# An antibody Fv against crustacean hyperglycemic hormone B

The starting design was an antibody Fv set against a largely helical surface of crustacean hyperglycemic hormone B from Cherax destructor. All structures and binding effects described here were predicted by computation, and none was measured.

Target: QVFDQACKGVYDRAIFKKLDRVCDDCYNLYRKPYVATSCRQNCYSNLVFRQCLDDLLLVDVVDEYVSGVQIV

Starting design: VH: QVQLVQSGAEVKKPGASVKVSCKASGYTFTDFAIHWVRQAPGQGLEWMGYIRLAYDAIKYNEKFKGKATMTSDTSASTAYMELSSLRSDDTAVYYCARGASPRGEFLYWGQGTTVTVSS VL: DIVMTQSPSTLSASVGDRVTITCKASQSIRSMRAWYQQKPGKAPKLLISDASTLQSGVPSRFSGSGSGTEFTLTISSLQPDDFATYFCQQSRYSSITFGQGTKLEIK

Structure prediction before any mutation:
Amino acid sequence: QVFDQACKGVYDRAIFKKLDRVCDDCYNLYRKPYVATSCRQNCYSNLVFRQCLDDLLLVDVVDEYVSGVQIV
Amino acid sequence: QVQLVQSGAEVKKPGASVKVSCKASGYTFTDFAIHWVRQAPGQGLEWMGYIRLAYDAIKYNEKFKGKATMTSDTSASTAYMELSSLRSDDTAVYYCARGASPRGEFLYWGQGTTVTVSS
Amino acid sequence: DIVMTQSPSTLSASVGDRVTITCKASQSIRSMRAWYQQKPGKAPKLLISDASTLQSGVPSRFSGSGSGTEFTLTISSLQPDDFATYFCQQSRYSSITFGQGTKLEIK
């Protein structure tokens, strides 16, 4: 089990895998290194990640995933 | 070579249902969404939704919720779309399509399945 | 929901003409802007992705441009093979919308 200290705790590995794939697919759209890095910042809670969801047609689907990784 | 091969034409009476298949080959089936697009006679294209196994997601265009049900059989690399409670205005050609990239600019199309609903 | 208005609905032109087809969206378009050609009885064929990227095997006389709410398809010198119906596509907010189509008829 891999912890990401920026995400403040233990995460469901299946959810984290899907969030990470969003950033991989987004990189495949834009092919800019900063997209891959910025997409993952702040536990996926950032504008680049949100724009990636919109571009990939995933906004409705992934909102529940984001809630799952922001464990207090 | 990416290919999408659809099931054959169907003629149905109002009230029936139909299930259209779309068999994919030439790529890893679970890596891309399968989208469904319809075209009524003499009309434009309408996006119906997608099934996207990498995200365990099915997304419907609101217009087709309750009418269309999308499923898949991963072991057969086949996507399905079932239309229920058919009406004459469901008469159309139904396409499956896959994007060139994860965002669904549709480079690959099935040949289309004509569904005719008549009394 | 995004409304796509494609114009003109029908366009008559001669071989060699320069033609332009326009799509206008009701809201700003961020990315996925594509153009398709469709011939009778056939599935649509992707011509242009991402507003201006020409697909492999598509003749260079096809080009796309635009930003914001408006984008265009241009054929610089119309050929007989270009007789078809053309559709634009865009997406936002997890849905895909096509224009209603432009039938290009050769005089």

Numbering runs sequentially along each chain. Antibody residues are marked HC (heavy chain) or LC (light chain), and unmarked residues belong to the target.

At the outset, HC Tyr50, LC Ser94 and LC Ile96 gathered around the target's Leu57. In CDR-H2, HC Arg52 lay against Leu58, while HC Tyr55 touched Arg21, Val22 and Leu58. CDR-H3 reached Asp25 and Leu29. Salt bridges joined HC Asp31 to Arg21, HC Asp56 to Lys18, HC Lys59 to Asp60, LC Arg30 to Asp55 and LC Arg92 to Asp54. Each step altered the best design so far, called the template, and was compared with it.

Step 1. Aspartate in place of HC Ser101, serine in place of LC Arg30 and leucine in place of LC Ser94 were predicted to be very harmful. LC Arg30 had paired with Asp55, and LC Ser94 had hydrogen-bonded to the Val59 backbone. Losing these may have mattered, but the variant had no reliable pose to inspect and was dropped.

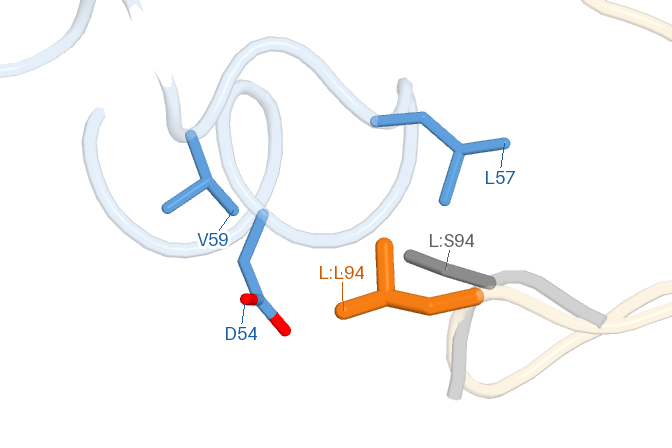
Leucine (orange) in place of LC Ser94 (gray), with target Asp54, Leu57 and Val59 (blue), the old binder overlaid on the new pose. The close-ups each come from a single predicted structure, whose polar contacts are dashed; the text follows the consensus of the predictions, so the two can differ.

Step 2. With valine in place of LC Ile96, the modelled interaction got weaker, so isoleucine stayed. One carbon shorter, valine only grazed Leu57, where isoleucine had packed. That looser fit and a lost bond from HC Tyr55 to Tyr65 apparently outweighed new CDR-H3 contacts with Tyr30 and Leu56.

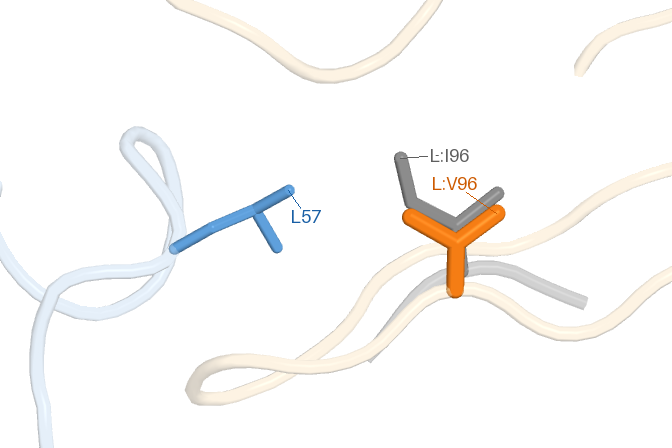
Valine in place of LC Ile96, with target Leu57.

Step 3. Tryptophan in place of HC Arg52, aspartate in place of HC Ser101 and alanine in place of LC Ser91 were predicted to be helpful, and all entered the template. Tryptophan gave up arginine's hydrogen bond to the Leu56 backbone but covered both Leu56 and Leu58, plausibly a better match for these nonpolar side chains. HC Asp101 met Leu29 more fully, while LC Ala91 still only brushed Leu57. This step alone could not apportion credit.

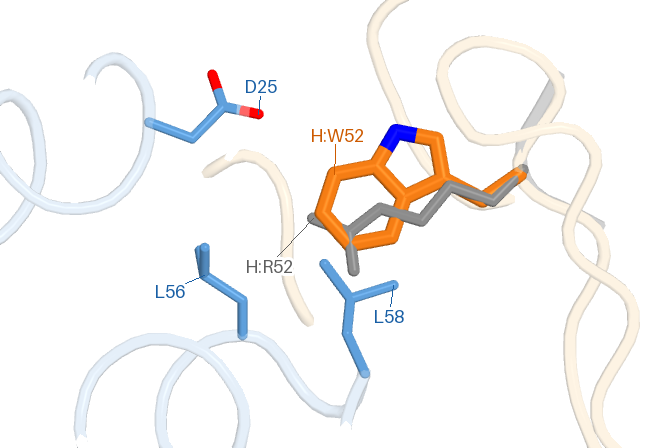
Tryptophan in place of HC Arg52, with target Asp25, Leu56 and Leu58.

Step 4. Arginine in place of HC Trp52 made the modelled interaction much weaker, and tryptophan stayed. No dependable pose remained. This lone reversal showed that the position mattered in this template, probably because a flexible, charged side chain suited the two leucines poorly.

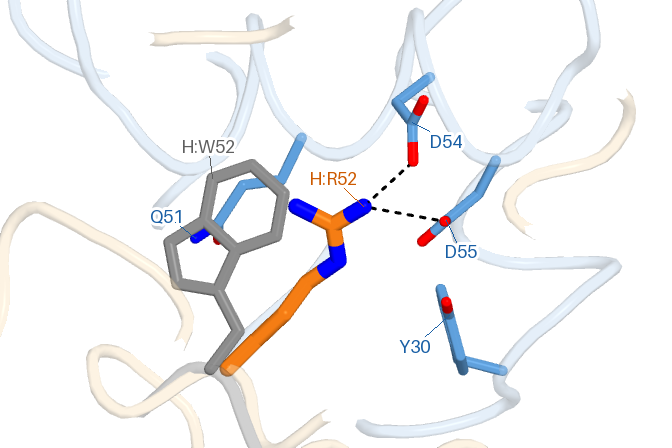
Arginine in place of HC Trp52, with target Tyr30, Gln51, Asp54 and Asp55, the old binder overlaid on the new pose.

Step 5. Tyrosine in place of HC Phe32, valine in place of LC Ile29 and leucine in place of LC Ser94 were predicted to be harmless but were not adopted. The first two positions had no lasting target contact. Leucine exchanged serine's hydrogen bonds and Leu57 contact for packing against Val59 and Asp60, seemingly an even trade.

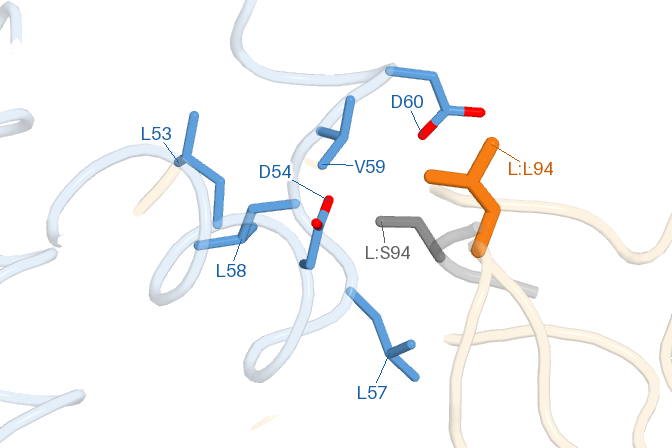
Leucine in place of LC Ser94, with target Asp54, Leu57, Leu58, Val59 and Asp60.

Step 6. Aspartate in place of HC Tyr55, histidine in place of HC Pro102 and glycine in place of LC Ala91 greatly weakened the modelled interaction and were discarded. The tyrosine had spanned Lys18, Arg21, Val22 and Leu58 and hydrogen-bonded to Asp25. Aspartate would remove that ring and bring like charge near Asp25, a plausible cause, though no trustworthy pose was available to check.

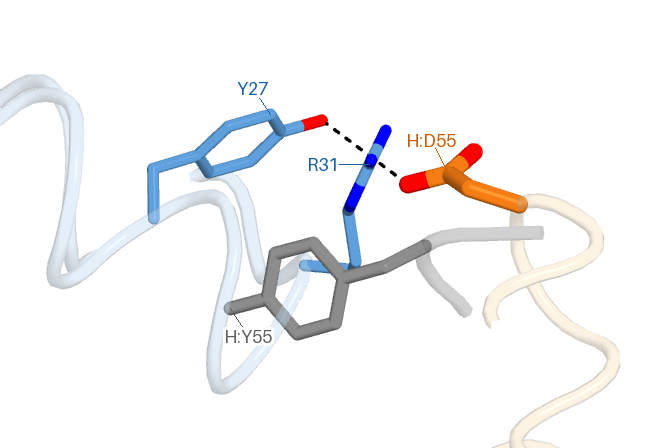
Aspartate in place of HC Tyr55, with target Tyr27 and Arg31, the old binder overlaid on the new pose.

Step 7. Valine in place of HC Trp52, arginine in place of HC Pro102 and leucine in place of LC Met32 left the modelled interaction about level, and the template stood. HC Val52 lost Leu56 and Leu58, and LC Leu32 lost Leu57. However, HC Arg102 reached Leu56 and formed a salt bridge with Asp25, which may have compensated despite the nearby positive charge of Arg21.

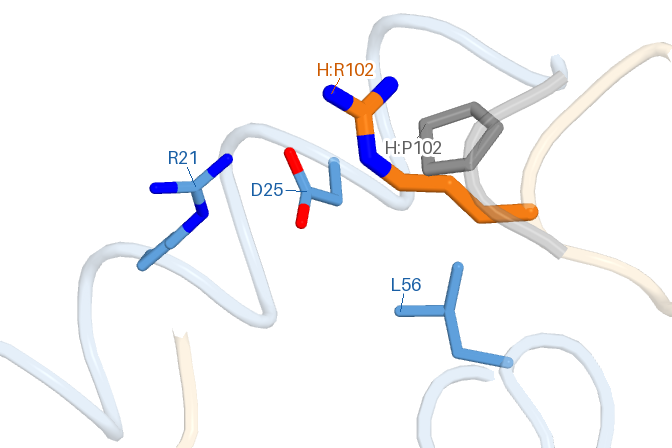
Arginine in place of HC Pro102, with target Arg21, Asp25 and Leu56.

Step 8. Serine in place of each of HC Glu105, LC Met32 and LC Ala91 was predicted to be harmless, leaving the template unchanged. Methionine's contact with Leu57 disappeared, perhaps offset by a new hydrogen bond from LC Ser94 to that residue's backbone. The other two positions made little or no contact either way.

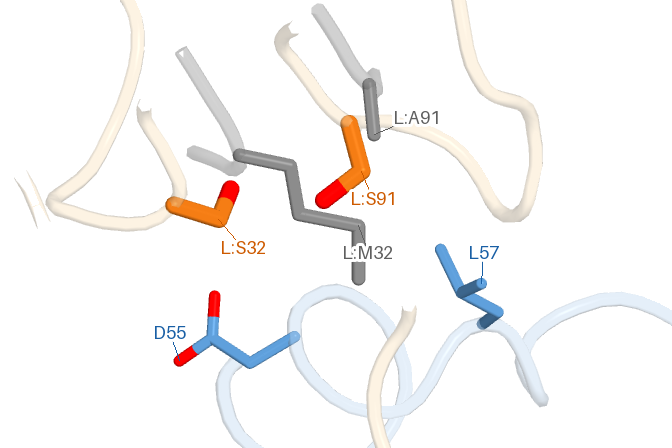
Serine in place of both LC Met32 and LC Ala91, with target Asp55 and Leu57.

Step 9. Isoleucine in place of HC Tyr55, glutamate in place of HC Lys59 and isoleucine in place of LC Ser94 were predicted to be severely harmful and were not kept. No credible pose emerged. Two hydrogen-bonding hydroxyls were gone, and the lysine paired with Asp60 had become an acid likely to repel it. Any of these could have contributed.

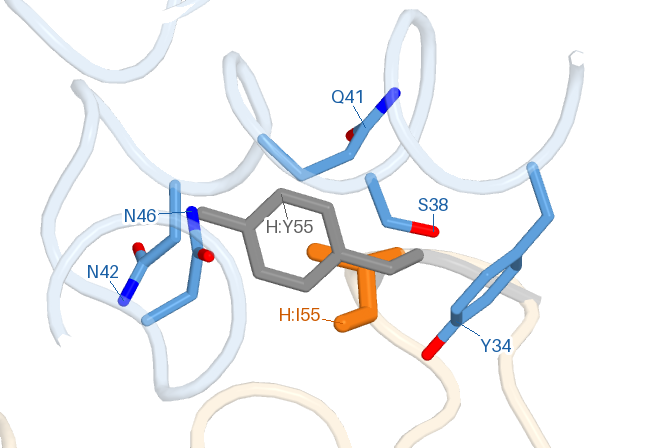
Isoleucine in place of HC Tyr55, with target Tyr34, Ser38, Gln41, Asn42 and Asn46, the old binder overlaid on the new pose.

Step 10. With methionine in place of HC Glu105, serine in place of LC Met32 and proline in place of LC Ser95, the modelled interaction got weaker, and the template held. The pose shifted, costing the packing of HC Tyr50 against Leu57, HC Trp52 against Leu56 and HC Ala57 against Val61. Since LC Ser32 had been tolerated in step 8, proline's rigid backbone was a reasonable but unproven suspect.

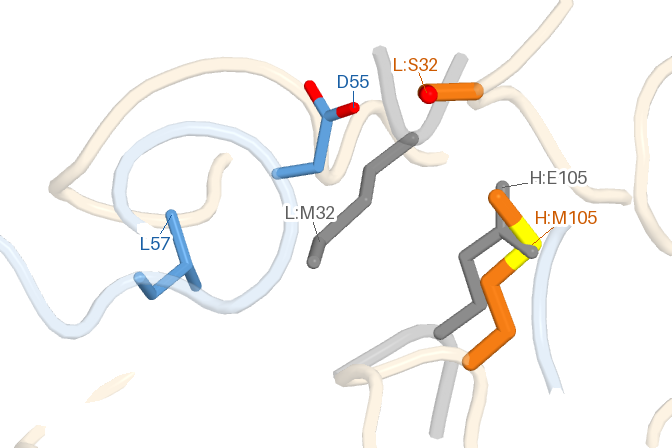
Serine in place of LC Met32 and methionine in place of HC Glu105, with target Asp55 and Leu57.

Step 11. Leucine in place of HC Tyr50, arginine in place of HC Tyr55 and methionine in place of HC Ala57 made the modelled interaction far weaker and were set aside. With the pose uncertain, the reasons were conjectural. Both tyrosines had combined packing with hydrogen bonds, arginine would face positive Lys18 and Arg21, and methionine might crowd Val61.

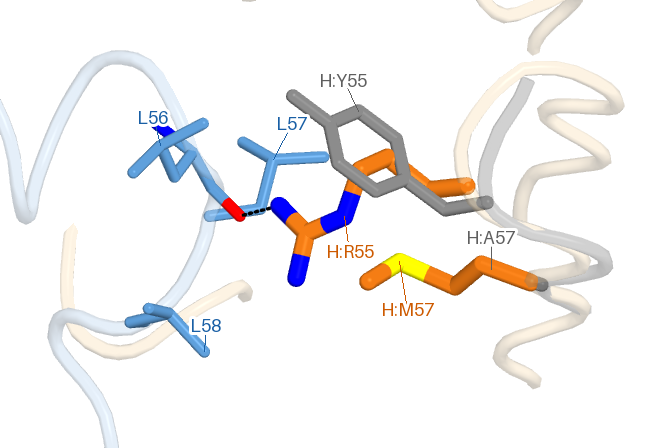
Arginine in place of HC Tyr55 and methionine in place of HC Ala57, with target Leu56, Leu57 and Leu58, the old binder overlaid on the new pose.

Step 12. Tyrosine in place of HC Trp52, alanine in place of HC Gly104 and serine in place of LC Met32 were predicted to be harmless, without displacing the template. Tyrosine only skimmed Asp25 and Leu58, and serine again lost Leu57. New contacts from CDR-H3 to Leu29 and from LC Ala91 to Leu57 may have made up the difference.

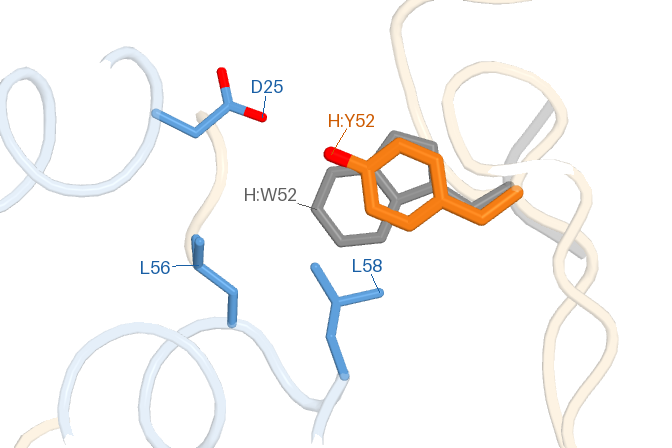
Tyrosine in place of HC Trp52, with target Asp25, Leu56 and Leu58.

Step 13. Aspartate in place of HC Ala54, leucine in place of HC Tyr55 and asparagine in place of LC Met32 were predicted to be very harmful and were dropped. Alanine had rested against Arg21 and methionine against Leu57, but the variant could not be placed reliably. Leucine lacks tyrosine's ring and hydroxyl, which suggested that nonpolar bulk alone was insufficient there.

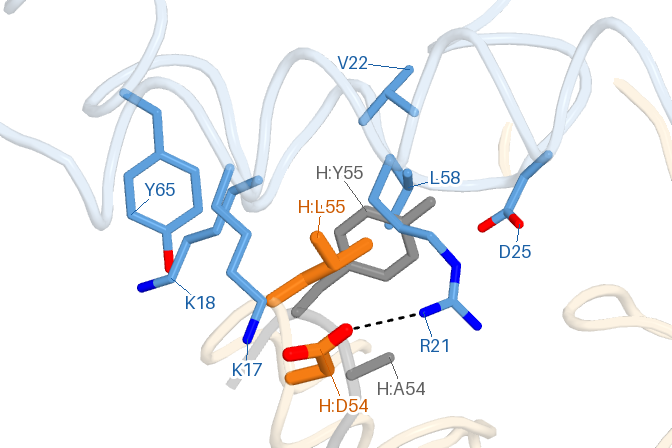
Leucine in place of HC Tyr55 and aspartate in place of HC Ala54, with target Lys18, Arg21, Val22, Asp25 and Leu58.

Step 14. With arginine in place of LC Tyr93, the modelled interaction got stronger, and this became the template. Both residues hydrogen-bonded to Asp54 through their own backbone, so the contacts did not explain the gain. A positive charge may have suited the acidic neighborhood of Asp54, Asp55 and Asp60.

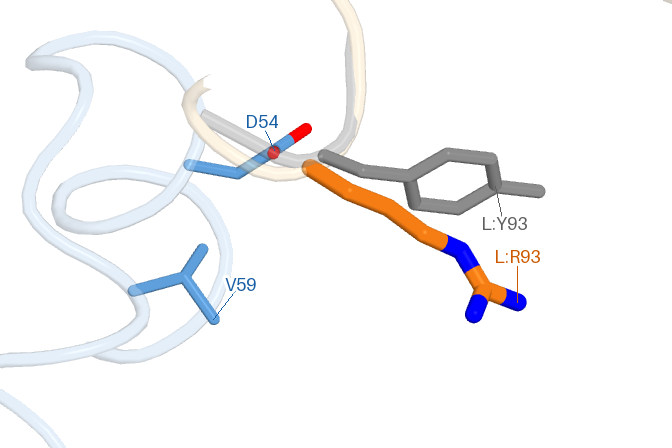
Arginine in place of LC Tyr93, with target Asp54 and Val59.

Step 15. Glutamate in place of HC Asp31 was predicted to be harmless, and aspartate stayed. The longer acid kept the Arg21 salt bridge and added a backbone hydrogen bond, while bridges to Asp55 and Asp60 lapsed elsewhere. Either acid appeared to suit Arg21.

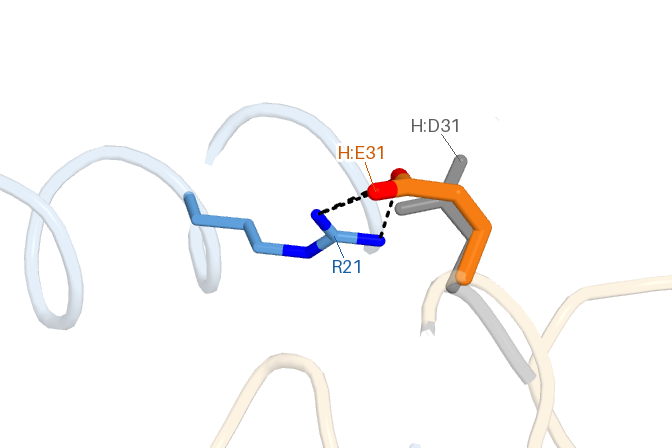
Glutamate in place of HC Asp31, with target Arg21.

Step 16. Leucine in place of HC Phe29, phenylalanine in place of LC Arg33 and valine in place of LC Ile96 were predicted to be slightly helpful and were kept. The first two made no lasting target contact, and valine again loosened its hold on Leu57. LC Ala91 now met Leu57 as LC Met32 and LC Ser94 left it, and HC Pro102 gained Leu29 and Leu56. Since valine alone was unfavorable in step 2, the small gain may have come indirectly from its companions.

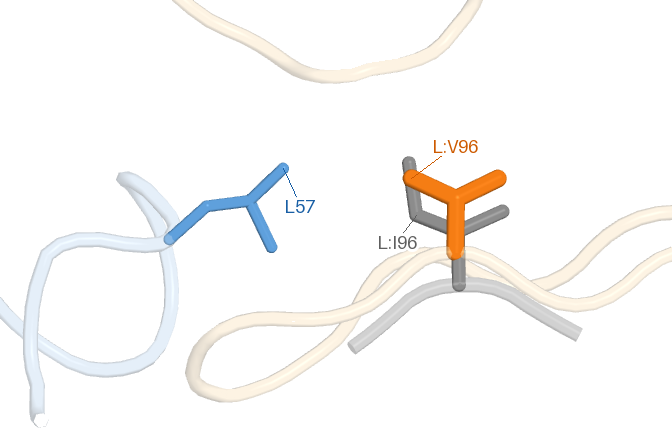
Valine in place of LC Ile96, with target Leu57.

The best design came from step 16 and carried HC Leu29, HC Trp52, HC Asp101, LC Phe33, LC Ala91, LC Arg93 and LC Val96. Its modelled interaction was far stronger than the starting design's, with moderate confidence in the predicted interface.

Final design: VH: QVQLVQSGAEVKKPGASVKVSCKASGYTLTDFAIHWVRQAPGQGLEWMGYIWLAYDAIKYNEKFKGKATMTSDTSASTAYMELSSLRSDDTAVYYCARGADPRGEFLYWGQGTTVTVSS VL: DIVMTQSPSTLSASVGDRVTITCKASQSIRSMFAWYQQKPGKAPKLLISDASTLQSGVPSRFSGSGSGTEFTLTISSLQPDDFATYFCQQARRSSVTFGQGTKLEIK

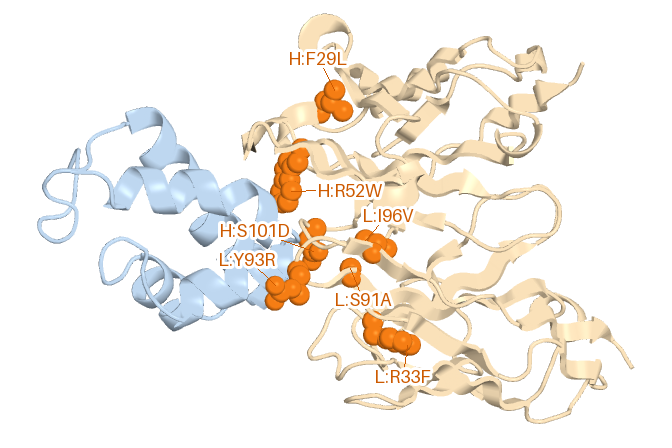
The final complex, with the target pale blue, the binder pale orange and side chains that differ from the start as orange spheres.

The predictions favored nonpolar cover for the target's Leu56, Leu57 and Leu58, supplied in the end by HC Tyr50, HC Trp52, HC Pro102 and LC Ala91. Tryptophan clearly outdid arginine at HC position 52, although valine and tyrosine were tolerated alongside other substitutions. They also favored keeping HC Tyr55, whose ring and hydroxyl suited the surface around Arg21, Val22 and Asp25. Every variant lacking it fared far worse, though it was never replaced alone.

Around that core, the predictions favored complementary charges: acids at HC positions 31 and 56 facing Arg21 and Lys18, and HC Lys59, LC Arg30 and LC Arg93 near Asp60, Asp55 and Asp54. They argued against shortening LC Ile96 on its own and, less certainly because other substitutions came along, against reversing the charge of HC Lys59, removing LC Arg30 or putting proline in place of LC Ser95.